A binder for this bacterial YbaB/EbfC family DNA-binding protein faces a largely helical surface on which leucine, isoleucine and methionine side chains lie among lysines, glutamines and acidic residues. The chemical problem is to cover the nonpolar groups without burying the polar ones unpartnered. All structures and binding effects described here are model predictions, and experiments might show otherwise.

Target sequence: MKMFGNLKQIMEAKAKIDKMQKELKNTRIEESGMDGKIKVIVNGTGEVIDIKLSEEIFKVQDIKKIEKTIVNLINSAQKKAQQQSLQKMQELLKDLPPEVRKQLGI

Starting binder: EREREDRRRIKEEKRREFEREMKRFKKQLRKVVSELKRAKKDGNGKKKKARLFRRLIPLMFELILLIADFLIDEELLD

The binder has two helices and meets the target mainly through the second. Each round applies replacements to the best design so far, called the reference. Replaced residues always belong to the binder, and the partners they contact belong to the target.

## Round 1

The replacements are K26R/I57L/I64L. Lys26, in the first helix, has no steady partner. In the second, Ile57 lies against target Ser85 and Leu86, and Ile64 against Ile17, Met89 and Leu92.

Predicted binding is enhanced, and the variant becomes the reference. Arg26 brushes Gln103, Leu57 shifts to Thr45, and Leu64 exchanges Leu92 for Leu93 and Leu104. Binder Arg54 also gains a hydrogen bond to Gln78. Leucine may suit the nonpolar patch at position 64 better than its isomer, although no replacement is tested alone.

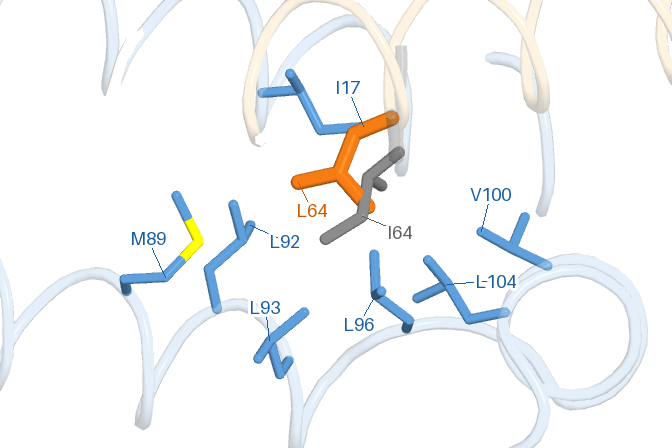
I64L with target residues including Ile17, Met89, Leu93 and Leu104; in the close-ups the old side chain is gray, the new one orange and the target's residues blue. Dashes in these pictures mark polar contacts in a single prediction; a bond that most other predictions lack is treated as absent in the text.

## Round 2

K47I/F61Y alters two second-helix residues. Lys47 grazes target Asn75, while Phe61 sits among Ile17, Met20, Gln21, Leu24 and Met89.

With these replacements, modelled affinity falls sharply, and the reference stands. The binder adopts a different pose, in which Tyr61 contacts Lys14 and Ile17 and hydrogen-bonds to the former, while Ile47 skims Lys79 and Gln82. The added hydroxyl is plausibly unwelcome in the mostly nonpolar site that holds phenylalanine, but K47I may contribute.

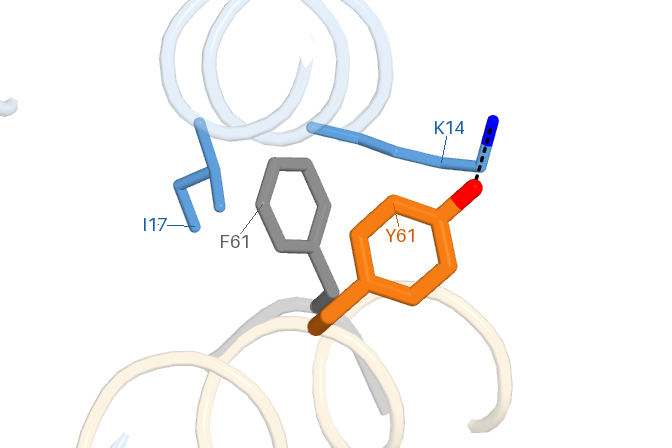
F61Y with target Lys14 and Ile17, the old binder laid onto the new pose.

## Round 3

In A50S/F53N/L63F, all on the second helix, Ala50 lightly touches target Gln82, Phe53 rests on Gln82 and Leu86, and Leu63 meets Leu104.

Computed affinity turns out lower, so the variant is dropped. Ser50 has no steady partner, Asn53 keeps only Gln82, and Phe63 still meets Leu104. A small amide is a poor cover for Leu86, which could account for part of the decline.

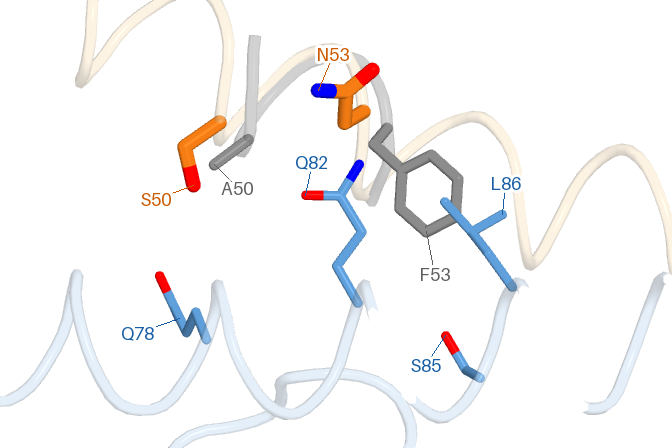
F53N and A50S with target Gln78, Gln82, Ser85 and Leu86.

## Round 4

The next set is F18V/F61Q/L64M. Phe18 reaches from the first helix to target Gln103. Phe61 and Leu64 share Ile17 and Met89, each with further nonpolar partners.

The variant behaves in the model as a severely compromised binder and is not kept. Its position on the target is too uncertain for contacts to be assigned. Polar glutamine in place of the enclosed Phe61 ring is a likely cause, though the other replacements cannot be excluded.

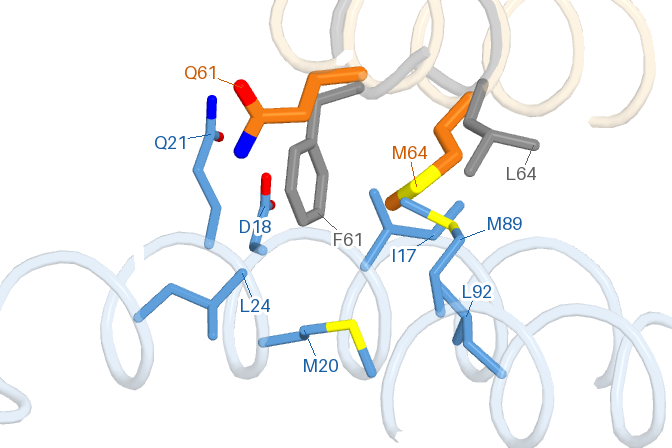
L64M and F61Q with target residues including Ile17, Met20, Leu24 and Met89, the variant laid onto the earlier design's pose.

## Round 5

L76A/D78N changes the binder's C-terminus, where Leu76 and Asp78 only graze target Leu7 and Met3, respectively.

Against the reference, the pair is predicted to make a much poorer binder and is discarded. No reliable binding arrangement emerges, and such faint original contacts do not explain so large a loss.

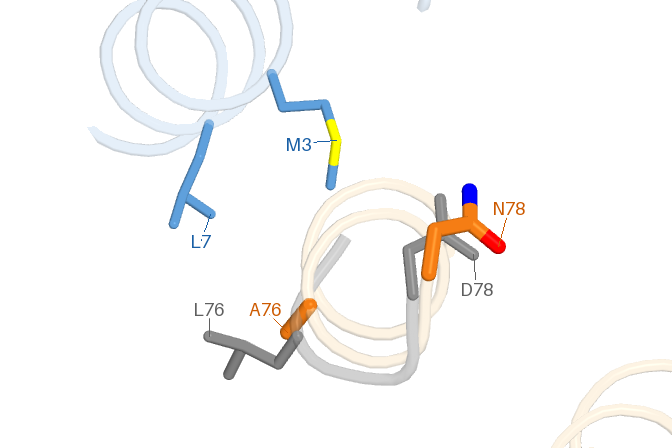
D78N and L76A with target Met3 and Leu7, the variant laid onto the earlier design's pose.

## Round 6

A68V is a single replacement in the second helix, where the methyl group of Ala68 contacts target Lys14.

The variant's predicted grip is tighter than before, and it becomes the reference. Val68 keeps Lys14 and adds Ile10, Ile17 and Val100. The effect belongs to this replacement alone, and its two extra methyl groups probably fill nonpolar space that alanine leaves open.

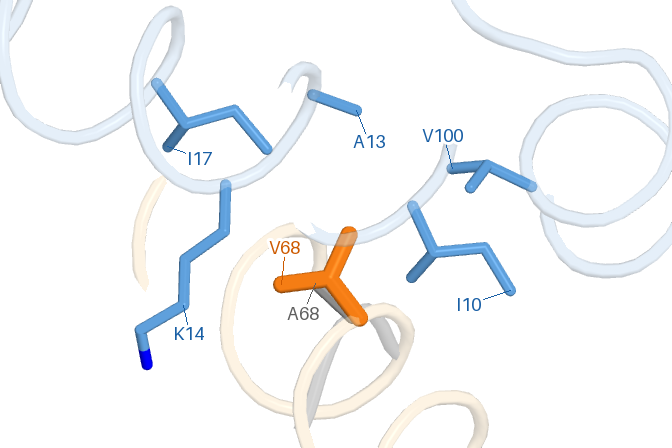
A68V with target Ile10, Ala13, Lys14, Ile17 and Val100.

## Round 7

E1G/L65H/I67V/D78S combines terminal and second-helix changes. Glu1 has no steady partner, and Asp78 brushes target Met3. Leu65 lies on Ile17, and Ile67 on Val100, Gln103 and Leu104.

Modelled binding is enhanced, and all four are carried forward. His65 retains Ile17 and adds a hydrogen bond to Asp18, while the other three positions keep their contact patterns. Binder Leu64 loses Leu93, and Val68 loses Ile10. Histidine seems suited to a boundary between nonpolar and acidic residues, but its share of the gain is unresolved.

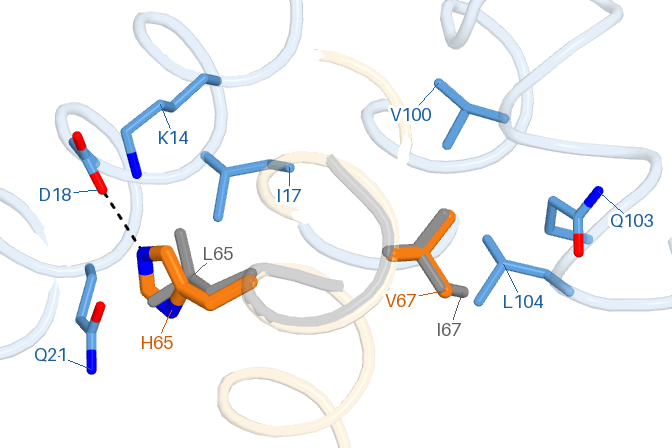
I67V and L65H with target residues including Ile17, Asp18, Val100, Gln103 and Leu104.

## Round 8

K47A/K49E/L56A replaces three second-helix residues, none of which holds a steady target contact in the reference.

Predicted affinity rises, making this the new reference. Glu49 forms a salt bridge with target Lys79, Ala47 grazes Asn75, and Ala56 finds no partner. Elsewhere, binder Arg26 hydrogen-bonds to the Gln103 backbone and Arg54 reaches Thr45. Exchanging a positive charge for a negative one near Lys79 is a reasonable explanation, although the alanines may also help.

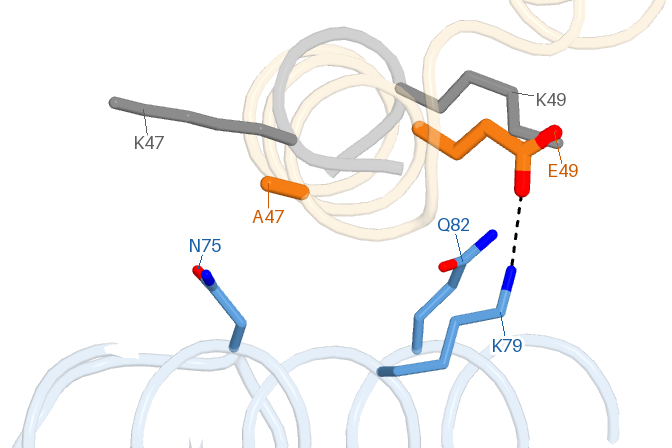
K49E and K47A with target Asn75, Lys79 and Gln82.

## Round 9

A47H/E49N revisits two of those positions: Ala47, in slight contact with target Asn75, and Glu49, paired with Lys79.

Affinity following these replacements is computed to be lower, and the reference is retained. His47 lies against Asn75 and hydrogen-bonds to it, but neutral Asn49 only brushes Gln82. The new bond apparently fails to offset the lost salt bridge, consistent with a preference for an acid at position 49.

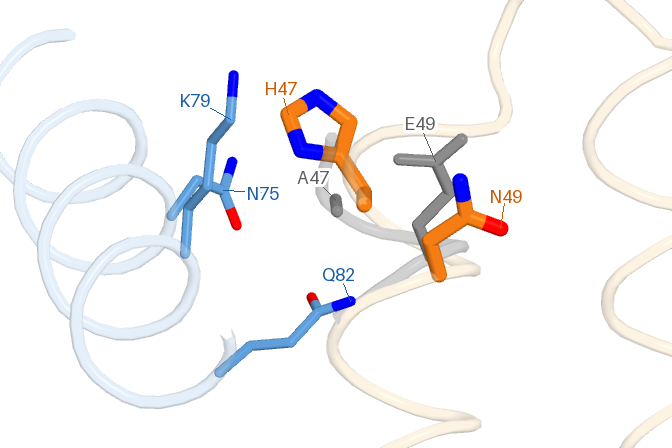
E49N and A47H with target Asn75, Lys79 and Gln82.

## Round 10

F53S alone replaces the ring that now spans target Gln82, Ser85 and Leu86.

The variant behaves as a compromised binder in the prediction and is set aside. Ser53 touches only Gln82. Binder Leu57 picks up Ser85, while Arg54 loses Thr45. Serine, like asparagine in round 3, gives up Leu86, suggesting that this stretch of target helix needs a large nonpolar cover.

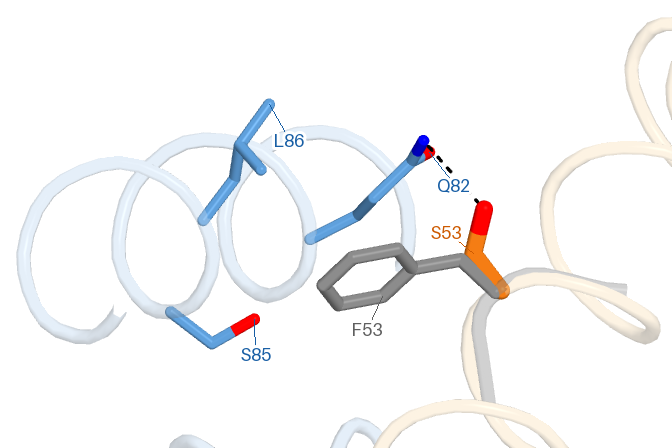
F53S with target Gln82, Ser85 and Leu86.

## Round 11

In I10L/E19D/E75I, first-helix Ile10 and Glu19 have no steady partners, and Glu75, near the end of the second helix, contacts target Leu7.

The set is predicted to leave binding essentially unchanged and is not adopted. Binder Leu10 and Asp19 remain unengaged, while Ile75 reaches Met3, Asn6 and Leu7. The broader contact brings no evident benefit, unless the other replacements mask it.

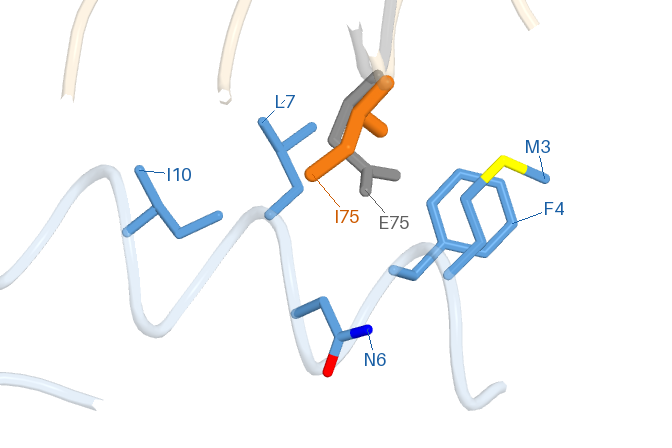
E75I with target Met3, Phe4, Asn6, Leu7 and Ile10.

## Round 12

R26P/L57M/I72L/E75Y involves both helices. Arg26 bonds to the backbone of target Gln103, Leu57 meets Thr45, Ile72 covers Leu7, Ile10 and Met11, and Glu75 touches Leu7.

The modelled grip is far looser than before, and the reference stands. Pro26 loses the hydrogen bond, Leu72 keeps only Ile10, Met57 moves to Ser85 and Met89, and Tyr75 adds Met3. Binder Phe53 and Val68 lose Ser85 and Ile17, respectively. Proline may distort the first helix, and reduced packing at position 72 could compound the damage.

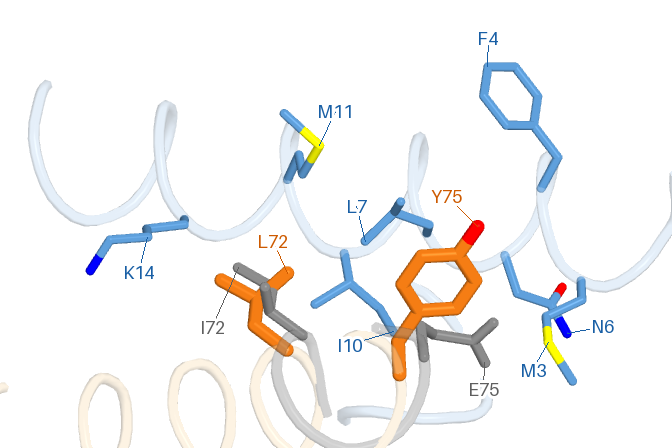
E75Y and I72L with target residues including Met3, Leu7, Ile10 and Met11.

## Round 13

D6E/S34A/E75I joins two first-helix positions lacking steady contacts, Asp6 and Ser34, with Glu75, which lies against target Leu7.

Predicted binding is preserved at about the same level, and the reference stays. Glu6 and Ala34 gain no partners, and Ile75 again meets Met3, Asn6 and Leu7. Mild changes away from the interface appear to be tolerated here.

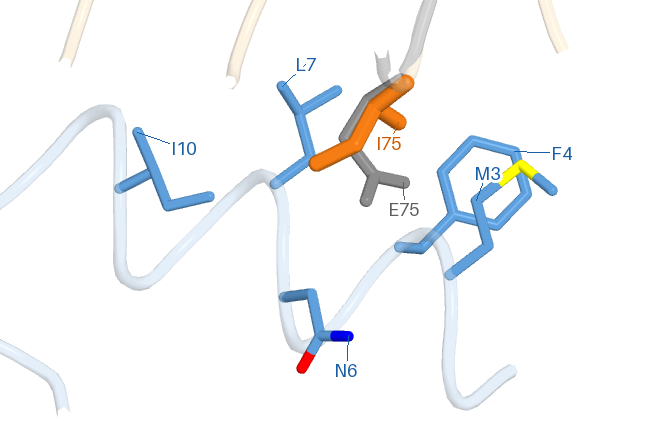
E75I with target Met3, Phe4, Asn6, Leu7 and Ile10.

## Round 14

E75I is now made alone, replacing the acid beside target Leu7 with a branched hydrocarbon.

Computed affinity holds roughly steady, so Glu75 is retained. Ile75 makes the same contacts with Met3, Asn6 and Leu7, this time with no other replacement to hide a benefit. This edge of the site may be too exposed for extra nonpolar contact to matter.

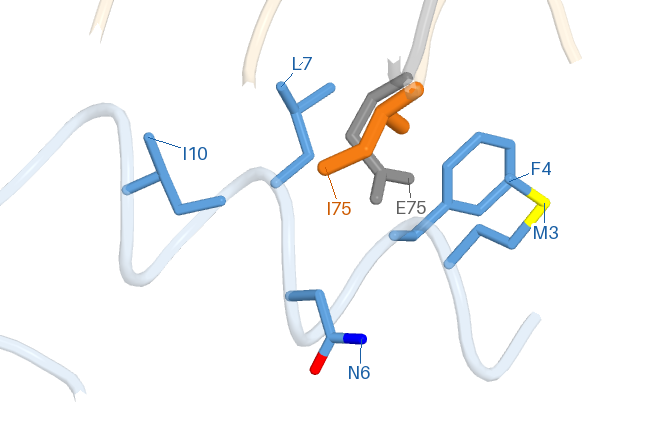
E75I with target Met3, Phe4, Asn6, Leu7 and Ile10.

## Round 15

The replacements are F18T/R54S/L64I. Phe18 rests on target Gln103. Arg54 lies along the loop at Thr45 and Gly46 and hydrogen-bonds to Gln78, and Leu64 contacts Ile17, Met89 and Leu104.

Predicted affinity turns out much lower, and the variant is dropped. The shorter Thr18 and Ser54 have no steady partners, and Ile64 loses Met89. Binder His65 separates from Ile17 and Asp18, and Val68 from Ile17, while Met60 gains Ile106. The central packing seems to loosen, but no single replacement can be blamed.

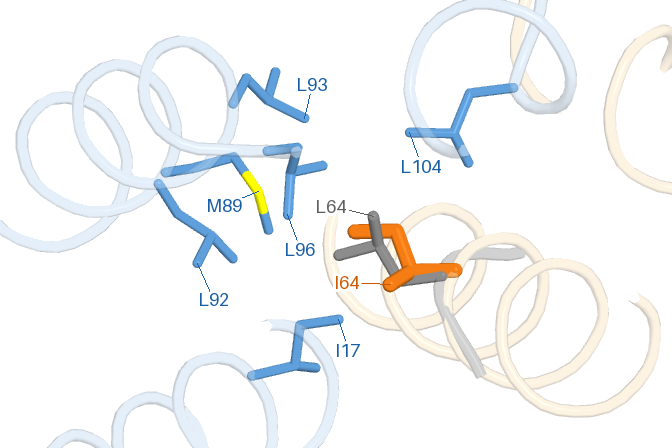
L64I with target residues including Ile17, Met89 and Leu104.

## Round 16

D6E/P58G changes Asp6 in the first helix and Pro58 within the second. Neither has a steady target contact.

The variant behaves as an improved binder in the model and becomes the reference. Neither new residue engages the target steadily. Binder Lys46 gains Asn75 and Ile72 gains Lys14, while Phe53 loses Ser85 and Arg54 loses Gly46 and its bond to Gln78. These exchanges do not readily explain the gain. Since D6E appears in the neutral variant of round 13, relief of a proline-imposed distortion is plausible, though P58G is not isolated.

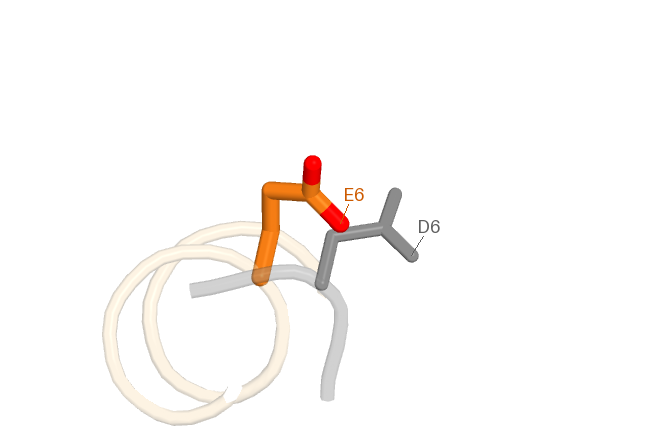
D6E, with no target residue close enough to be drawn.

## What the predictions favor

The round 16 design is the best overall, with a confidently modelled interface and far better predicted binding than the start. It carries the replacements from rounds 1, 6, 7, 8 and 16.

Final binder: GREREERRRIKEEKRREFEREMKRFRKQLRKVVSELKRAKKDGNGKAKEARLFRRALGLMFELLHLVVDFLIDEELLS

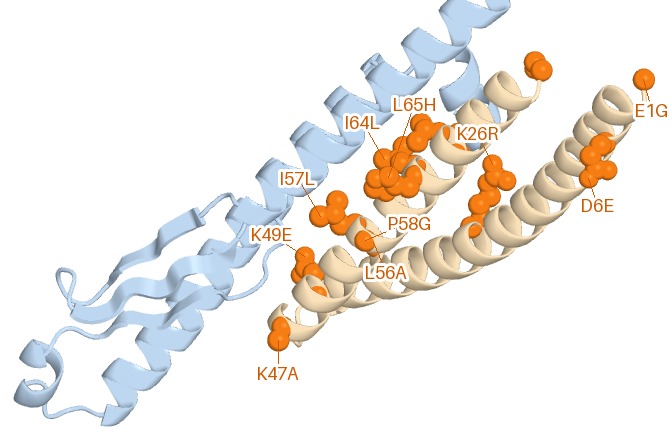
The final complex, with the target pale blue, the binder pale orange and side chains that differ from the start as orange spheres.

The predictions favor a nonpolar face along the binder's second helix. Phe61 and Leu64 cover target Ile17 and Met89, Val68 fills the space between Lys14, Ile17 and Val100, and Phe53 covers Leu86. Val67, Leu71 and Ile72 extend this face toward Leu104, Ile10 and Leu7. The evidence for individual side chains is firmest at binder positions 68, where valine surpasses alanine, and 53, where phenylalanine surpasses serine.

Around that face, the favored designs match the target's polar groups: binder Glu49 with Lys79, Asp69 with Lys14, His65 with Asp18, and Arg26 with the Gln103 backbone. Extra hydrophobicity at position 75 offers no predicted advantage. Small polar residues at position 53 are best avoided. Evidence from combined replacements also argues against polar groups at 61, removing the acid at 49, proline within either helix, and shortening Phe18, Arg54 or Leu76.